# Changing a nanobody's interface with ThiS

The target was the thiamine biosynthesis protein ThiS from Chloroflexota.

Target sequence: MISLKVNGKIQEIQEGKTIYELIIGYGLTTKYLAVAHNGEIIDSNQFNTITLSDGDNLEIVQPVGGG

Starting nanobody (numbered sequentially along the chain): EVQLVESGGGLVQAGGFLRLSCELRGSISSLYPSAWFRQAPGKEREFVAGMNEFRVYDEFVKGRFTISRDNAKSTVYLQMSSLKPEDTAIYFCARSTRGGFVDLEELFDYWGRGTQVTVSS

Predicted structure:
Amino acid sequence: MISLKVNGKIQEIQEGKTIYELIIGYGLTTKYLAVAHNGEIIDSNQFNTITLSDGDNLEIVQPVGGG
Amino acid sequence: EVQLVESGGGLVQAGGFLRLSCELRGSISSLYPSAWFRQAPGKEREFVAGMNEFRVYDEFVKGRFTISRDNAKSTVYLQMSSLKPEDTAIYFCARSTRGGFVDLEELFDYWGRGTQVTVSS
């Protein structure tokens, strides 16, 4: 298990997870998401190539949608 | 009809332990998010801990509180340790029927009535 921040909250995940796998674990799609990983904007085609590390900081922005 | 029933609150001294329970009466898939929020007198309700595929915690409770669930009993728990007077609040559990960020109140459609936790110094 590793621990990282997502939108200012502490999240525990298994080692080896990618940004893509984290997004899917929230029950979200990757469409229309903006992601910054440790301050760097990540293009959506890189979500599944970047593995999350202990102490990482993610900011994820999703459009406000219907419920 | 969905109903959430919190229990396990009470009066405890600083440094103490409590385990809150939130029983779901109704049918919501265990895959959808669960969360605990709290509200102290005169303050806005705030996120404490949440659970989807992962466990999510507010930084203030990191290392002291643990969220867990027992799907067979349709129950979500909040294990609280190293309690401080500033943890005094009404604790609410919440459930959603969709994916999303568990720290956002607007994600959650169902709320319990709350259980009081009072931590004395």

All structures and binding outcomes here were computed, and none was checked by measurement.

## CDR2 and the target's strand and helix

The first trial, with valine in place of the binder's Asn52 and leucine in place of Arg98, was predicted to leave it far less able to bind. Asn52, in CDR2, had rested against target Tyr26, while Arg98, in CDR3, had no lasting contact. The variant found no reliable binding position, and either lost polar side chain could have been responsible. The starting design remained the parent sequence, the best so far.

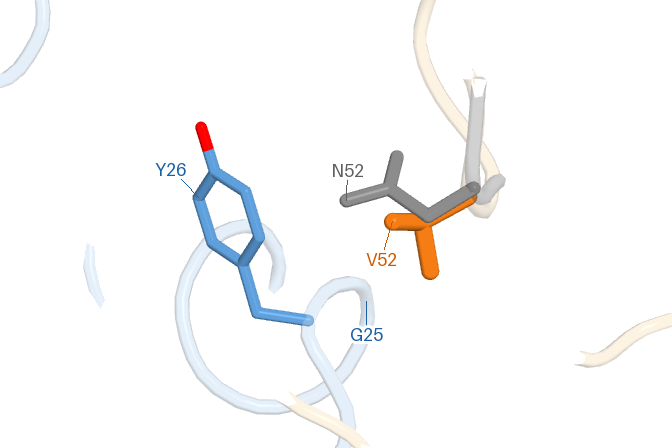
Valine in place of Asn52 near target Gly25 and Tyr26, with old side chains gray, new ones orange and target residues blue. Throughout, dashed lines are the polar contacts of just the one model drawn; the text counts only contacts that most of the models share.

With tryptophan in place of Phe54 and isoleucine in place of Val56, predicted affinity rose. Binder Trp54 kept phenylalanine's contacts with target Gln11, Ile13, Leu22 and Gly25 and added Tyr26. Ile56 still met target Gln11 and now reached Lys9, although binder Glu53 eased away from Gly25. Larger hydrophobic side chains plausibly covered this surface better, but their contributions could not be separated. Both entered the parent sequence.

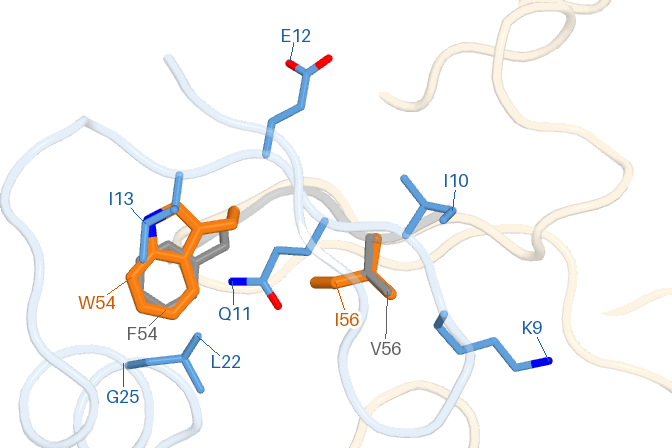
Tryptophan in place of Phe54 and isoleucine in place of Val56, with target Lys9, Gln11, Ile13, Leu22 and Gly25.

Against that new baseline, threonine in place of Ile56 and arginine in place of Phe101 sharply lowered computed affinity. Binder Phe101, in CDR3, had lain against target Tyr26, Leu28 and Ile60, a hydrophobic patch that probably suited a charge poorly. Threonine also made position 56 smaller and more polar. No convincing complex emerged.

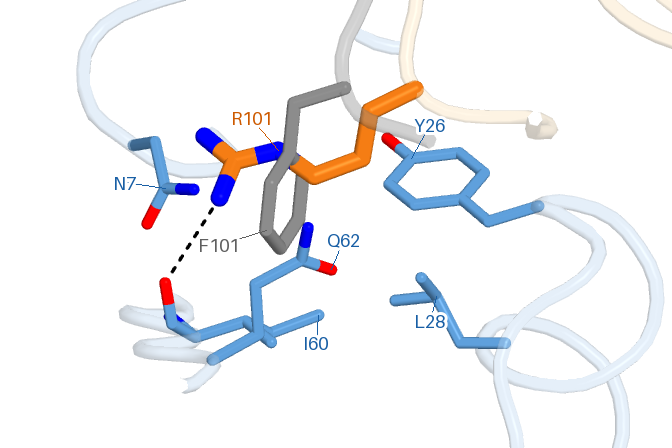
Arginine in place of Phe101, with target Tyr26, Leu28 and Ile60.

The complex bearing arginine in place of Trp54 and threonine in place of Ile56 was likely much looser than the parent's. Its arrangement was uncertain, but both changes put polar groups where the binder had offered nonpolar surface, including opposite target Ile13 and Leu22.

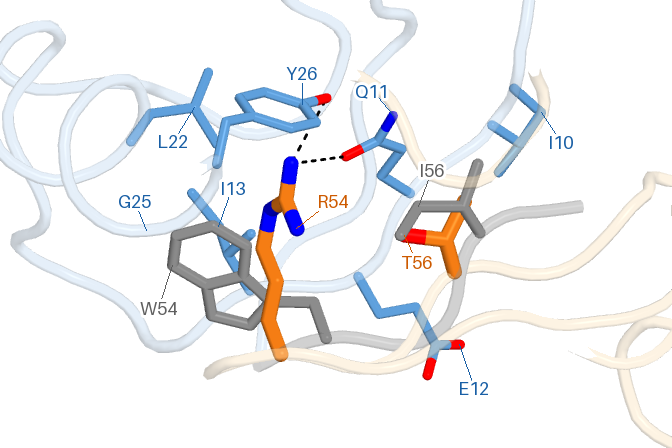
Arginine in place of Trp54 and threonine in place of Ile56, with target Gln11, Ile13, Leu22 and Tyr26.

## The loops around target Lys9 and Tyr26

Leucine in place of Phe101, paired with glutamine in place of Asp103, outperformed the parent sequence in predicted binding. Binder Leu101 kept target Tyr26 and Leu28 but gave up Ile60, and Gln103 lay against target Lys9 as aspartate had. Binder Trp54 also lost its contact with Gln11, and binder Lys62 a salt bridge to target Glu12. The contacts did not explain the gain, though they showed that position 101 needed no aromatic ring. Both changes were carried forward.

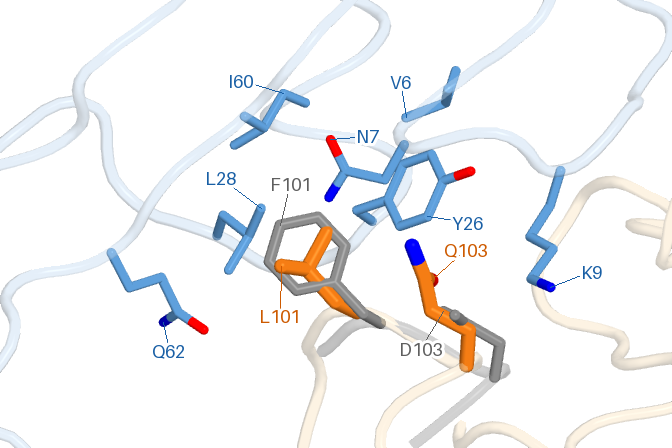
Leucine in place of Phe101 and glutamine in place of Asp103, with target Lys9, Tyr26, Leu28 and Ile60.

Modelled binding with lysine in place of Arg55 and valine in place of Ile56 was much weaker. Either residue at binder position 55 only grazed target Ile10, Gln11 and Glu12, while valine kept Gln11 but lost Lys9. The Trp54 contact and Lys62 salt bridge returned, and binder Gln103 gained a hydrogen bond to the backbone of target Val6. Losing isoleucine's reach may have mattered, but the contacts hardly accounted for so large a drop.

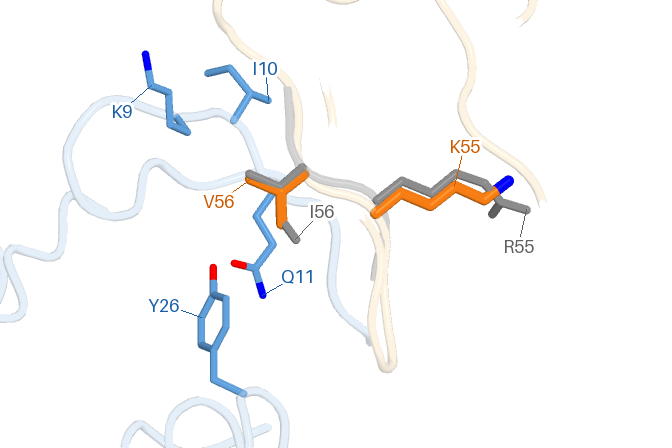
Valine in place of Ile56 and lysine in place of Arg55, with target Lys9, Ile10 and Gln11.

A variant with threonine in place of Gly99 and valine in place of Leu101 was expected to be far less able to bind. Binder Gly99 had only brushed target Tyr26 and Gly27. No dependable complex was modelled, perhaps because valine was too short to span Tyr26 and Leu28, or because threonine restricted the CDR3 backbone.

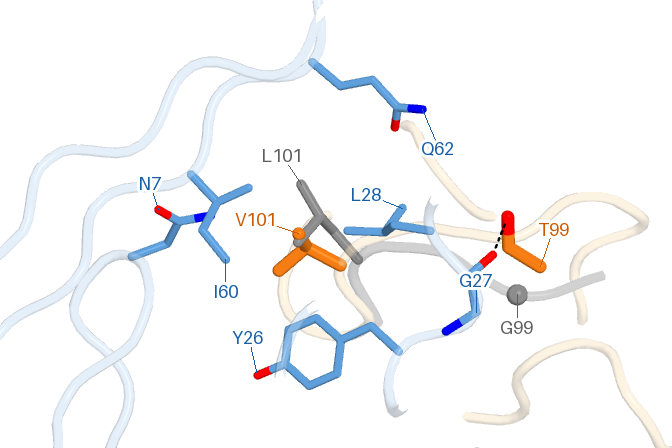
Valine in place of Leu101 and threonine in place of Gly99, with target Tyr26, Gly27 and Leu28.

## Backbone contacts and their neighbors

With histidine in place of Tyr57 and alanine in place of Val102, predicted affinity fell steeply. Binder Tyr57 had formed a backbone hydrogen bond with target Ile10, and Val102 had scarcely met Tyr26. Histidine could in principle make the same bond, so these contacts did not explain why the complex became uncertain.

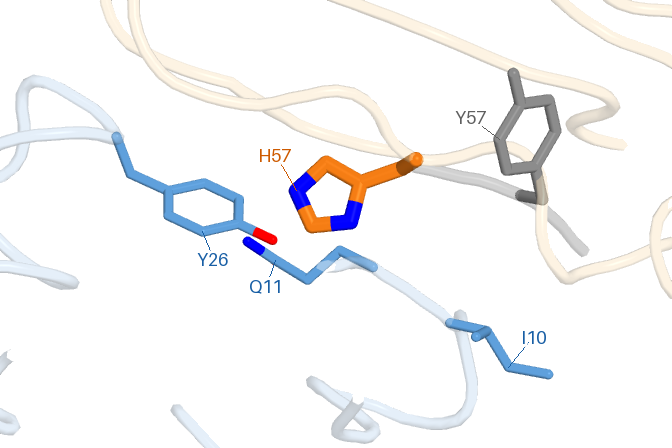
Histidine in place of Tyr57, overlaid on the parent's pose, with target Ile10, Gln11 and Tyr26.

Relative to the parent sequence, phenylalanine in place of Arg55 and tyrosine in place of Gly100 greatly lowered computed affinity, leaving no clear binding mode. Binder Arg55 had made only glancing contact, but Gly100 had hydrogen-bonded backbone to backbone with target Tyr26. A side chain there may have disturbed that close approach.

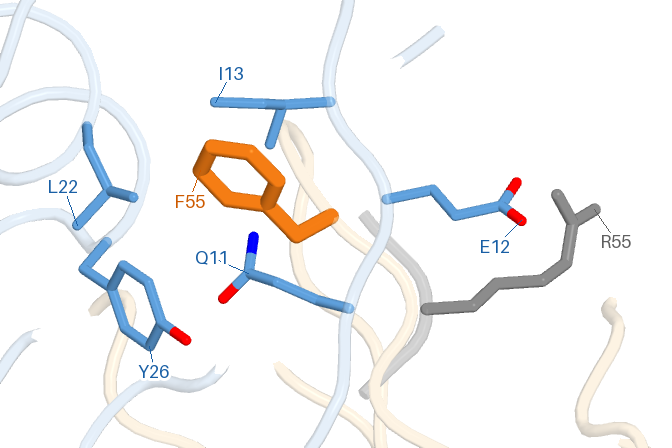
Phenylalanine in place of Arg55, overlaid on the parent's pose, with target Gln11, Glu12 and Ile13.

With threonine in place of both Asn52 and Val102, the complex was likely far looser. Both binder residues had sat at the fringe of target Tyr26, with Asn52 also near Gly25. Such light contacts did not explain the loss of a credible complex, so one or both may have supported the loops' shape.

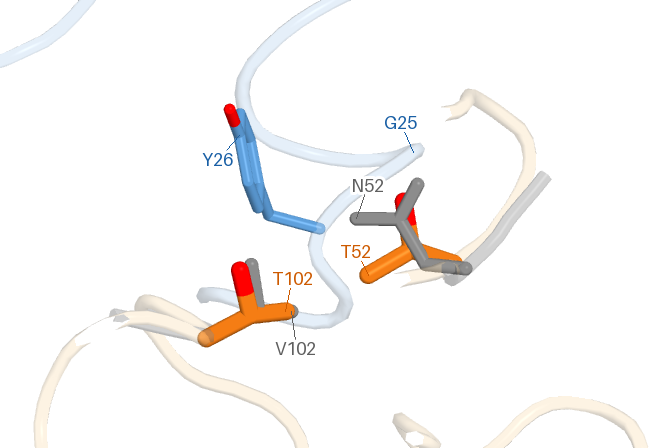
Threonine in place of Asn52 and Val102, with target Gly25 and Tyr26.

Leucine in place of Gly99, together with histidine in place of Leu104, underperformed the parent sequence in predicted binding, though less severely. Binder Leu99 settled against target Gly27, and Gln103 gained the hydrogen bond to Val6. Neither residue at binder position 104 held a steady contact. The added contacts brought no net benefit, and the cost may have lain within CDR3.

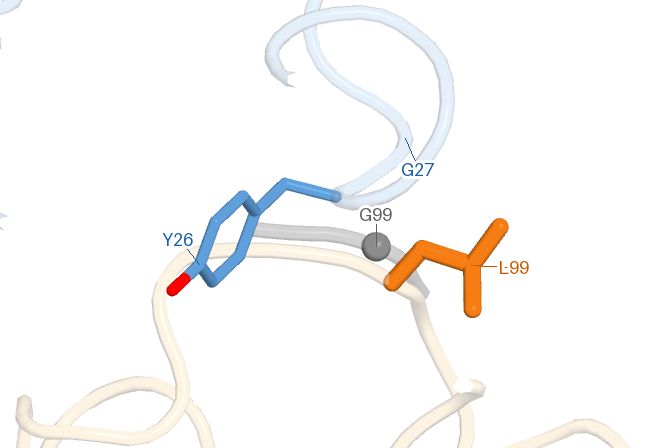
Leucine in place of Gly99, with target Tyr26 and Gly27.

Predicted binding with tyrosine in place of Asp58 and isoleucine in place of Gly100 was much weaker. Binder Asp58 had formed a salt bridge with target Lys9, which neutral tyrosine could not replace. Isoleucine also added bulk at the backbone link to Tyr26. Either could explain why no well-defined complex appeared.

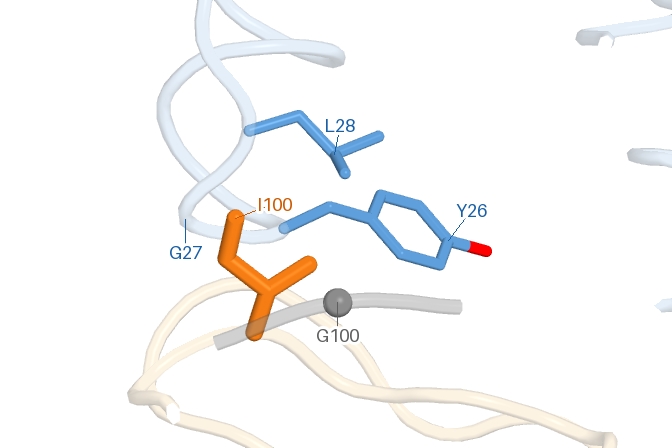
Isoleucine in place of Gly100, overlaid on the parent's pose, with target Tyr26, Gly27 and Leu28.

## Positions facing target Lys9–Gln11 and Gly25–Leu28

The variant with isoleucine in place of Glu53 and tyrosine in place of Ile56 was predicted to bind far less well and could not be placed reliably. Binder Glu53 had only skimmed target Gly25. Tyrosine may have been too bulky for the space isoleucine occupied against target Lys9 and Gln11.

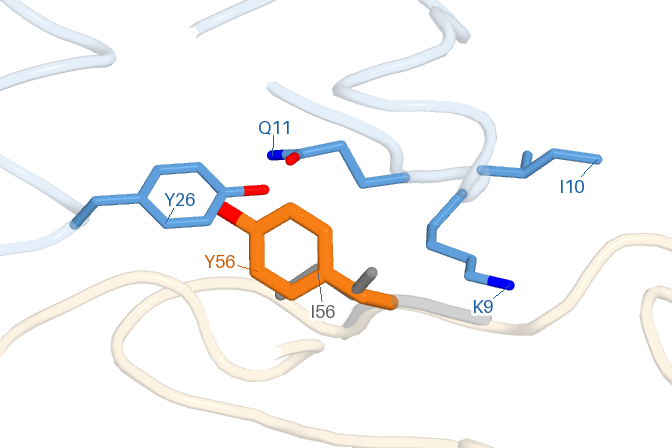
Tyrosine in place of Ile56, overlaid on the parent's pose, with target Lys9, Ile10 and Gln11.

With proline in place of Tyr57 and alanine in place of Gly100, computed affinity dropped sharply and the arrangement became uncertain. These binder positions had made the backbone hydrogen bonds to target Ile10 and Tyr26. Proline has no backbone NH to donate, and even alanine disfavors some conformations open to glycine, so both links may have suffered.

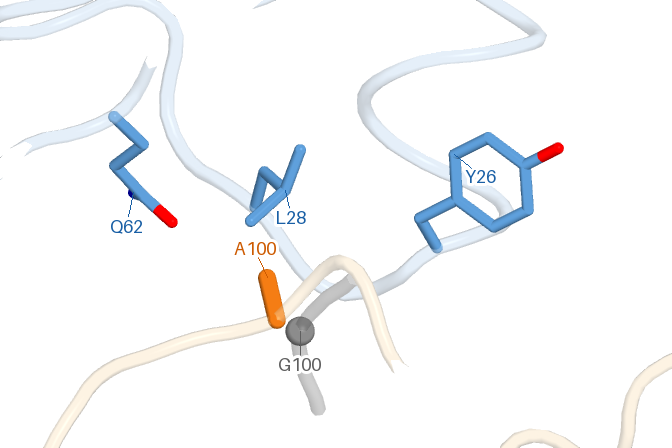
Alanine in place of Gly100, with target Tyr26 and Leu28.

Compared with the parent sequence, serine in place of Ile56 and asparagine in place of Gly100 greatly reduced predicted affinity, with no trustworthy complex. Serine probably offered too little nonpolar surface to target Lys9 and Gln11, while asparagine again put a side chain at the binder's close approach to Tyr26.

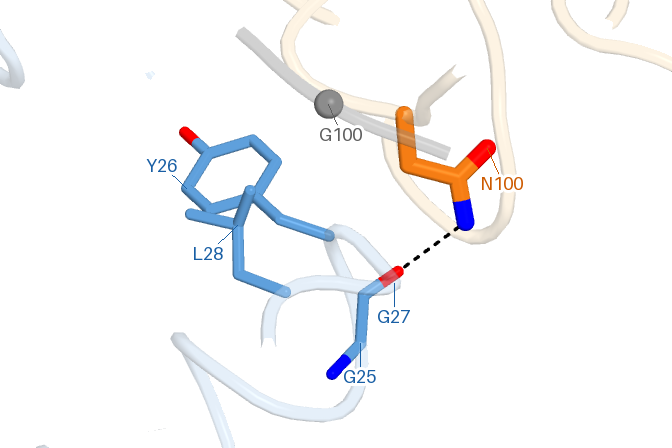
Asparagine in place of Gly100, with target Gly25, Tyr26, Gly27 and Leu28.

The complex with aspartate in place of Ile56 and glutamine in place of Leu101 was likely much looser, and its geometry was unresolved. Aspartate might have paired with target Lys9, but any such attraction apparently failed to offset the loss of two hydrophobic binder side chains, one of which had covered target Tyr26 and Leu28.

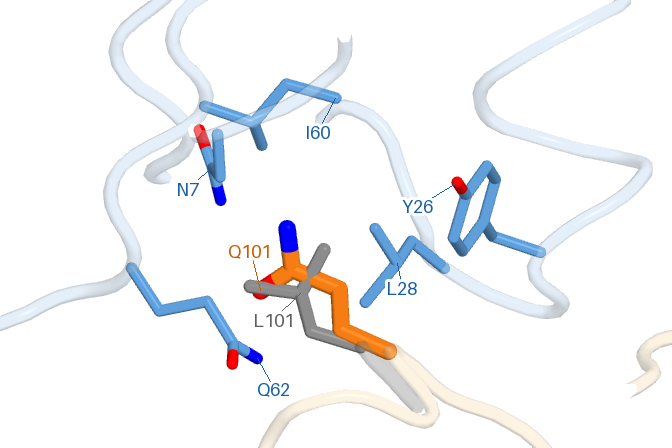
Glutamine in place of Leu101, overlaid on the parent's pose, with target Tyr26, Leu28 and Ile60.

## The interface as a whole

The best design came from the fifth trial and carried Trp54, Ile56, Leu101 and Gln103. It was predicted to bind far better than the start, with moderate confidence in its interface.

Final sequence: EVQLVESGGGLVQAGGFLRLSCELRGSISSLYPSAWFRQAPGKEREFVAGMNEWRIYDEFVKGRFTISRDNAKSTVYLQMSSLKPEDTAIYFCARSTRGGLVQLEELFDYWGRGTQVTVSS

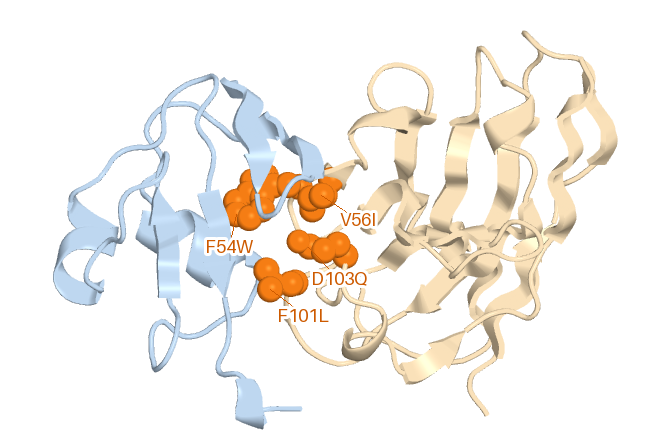
The whole final complex, with the target pale blue, the binder pale orange and side chains that differ from the start as orange spheres.

Every trial combined two changes, so preferences at single positions remained inferences. The predictions favored a large aromatic at binder position 54, against target Ile13, Leu22, Gly25 and Tyr26. They favored isoleucine at 56, against target Lys9 and Gln11, and leucine at 101, against Tyr26 and Leu28.

Around that core, the best design kept backbone hydrogen bonds from binder Tyr57 to target Ile10 and from Gly100 to Tyr26. Binder Asp58 and Glu59 formed salt bridges with target Lys9 and Lys5, respectively. Binder Phe47 and neutral Gln103 also flanked Lys9, while Glu59 and Lys62 lay against target Ile10.

The predictions argued against polar or charged side chains at binder positions 54, 56 and 101, shortening the chosen residues at 56 or 101, and replacing Gly100, Tyr57 or Asp58. They also favored caution at lightly contacting positions such as Asn52, Gly99 and Val102, since no variant that changed them came out ahead.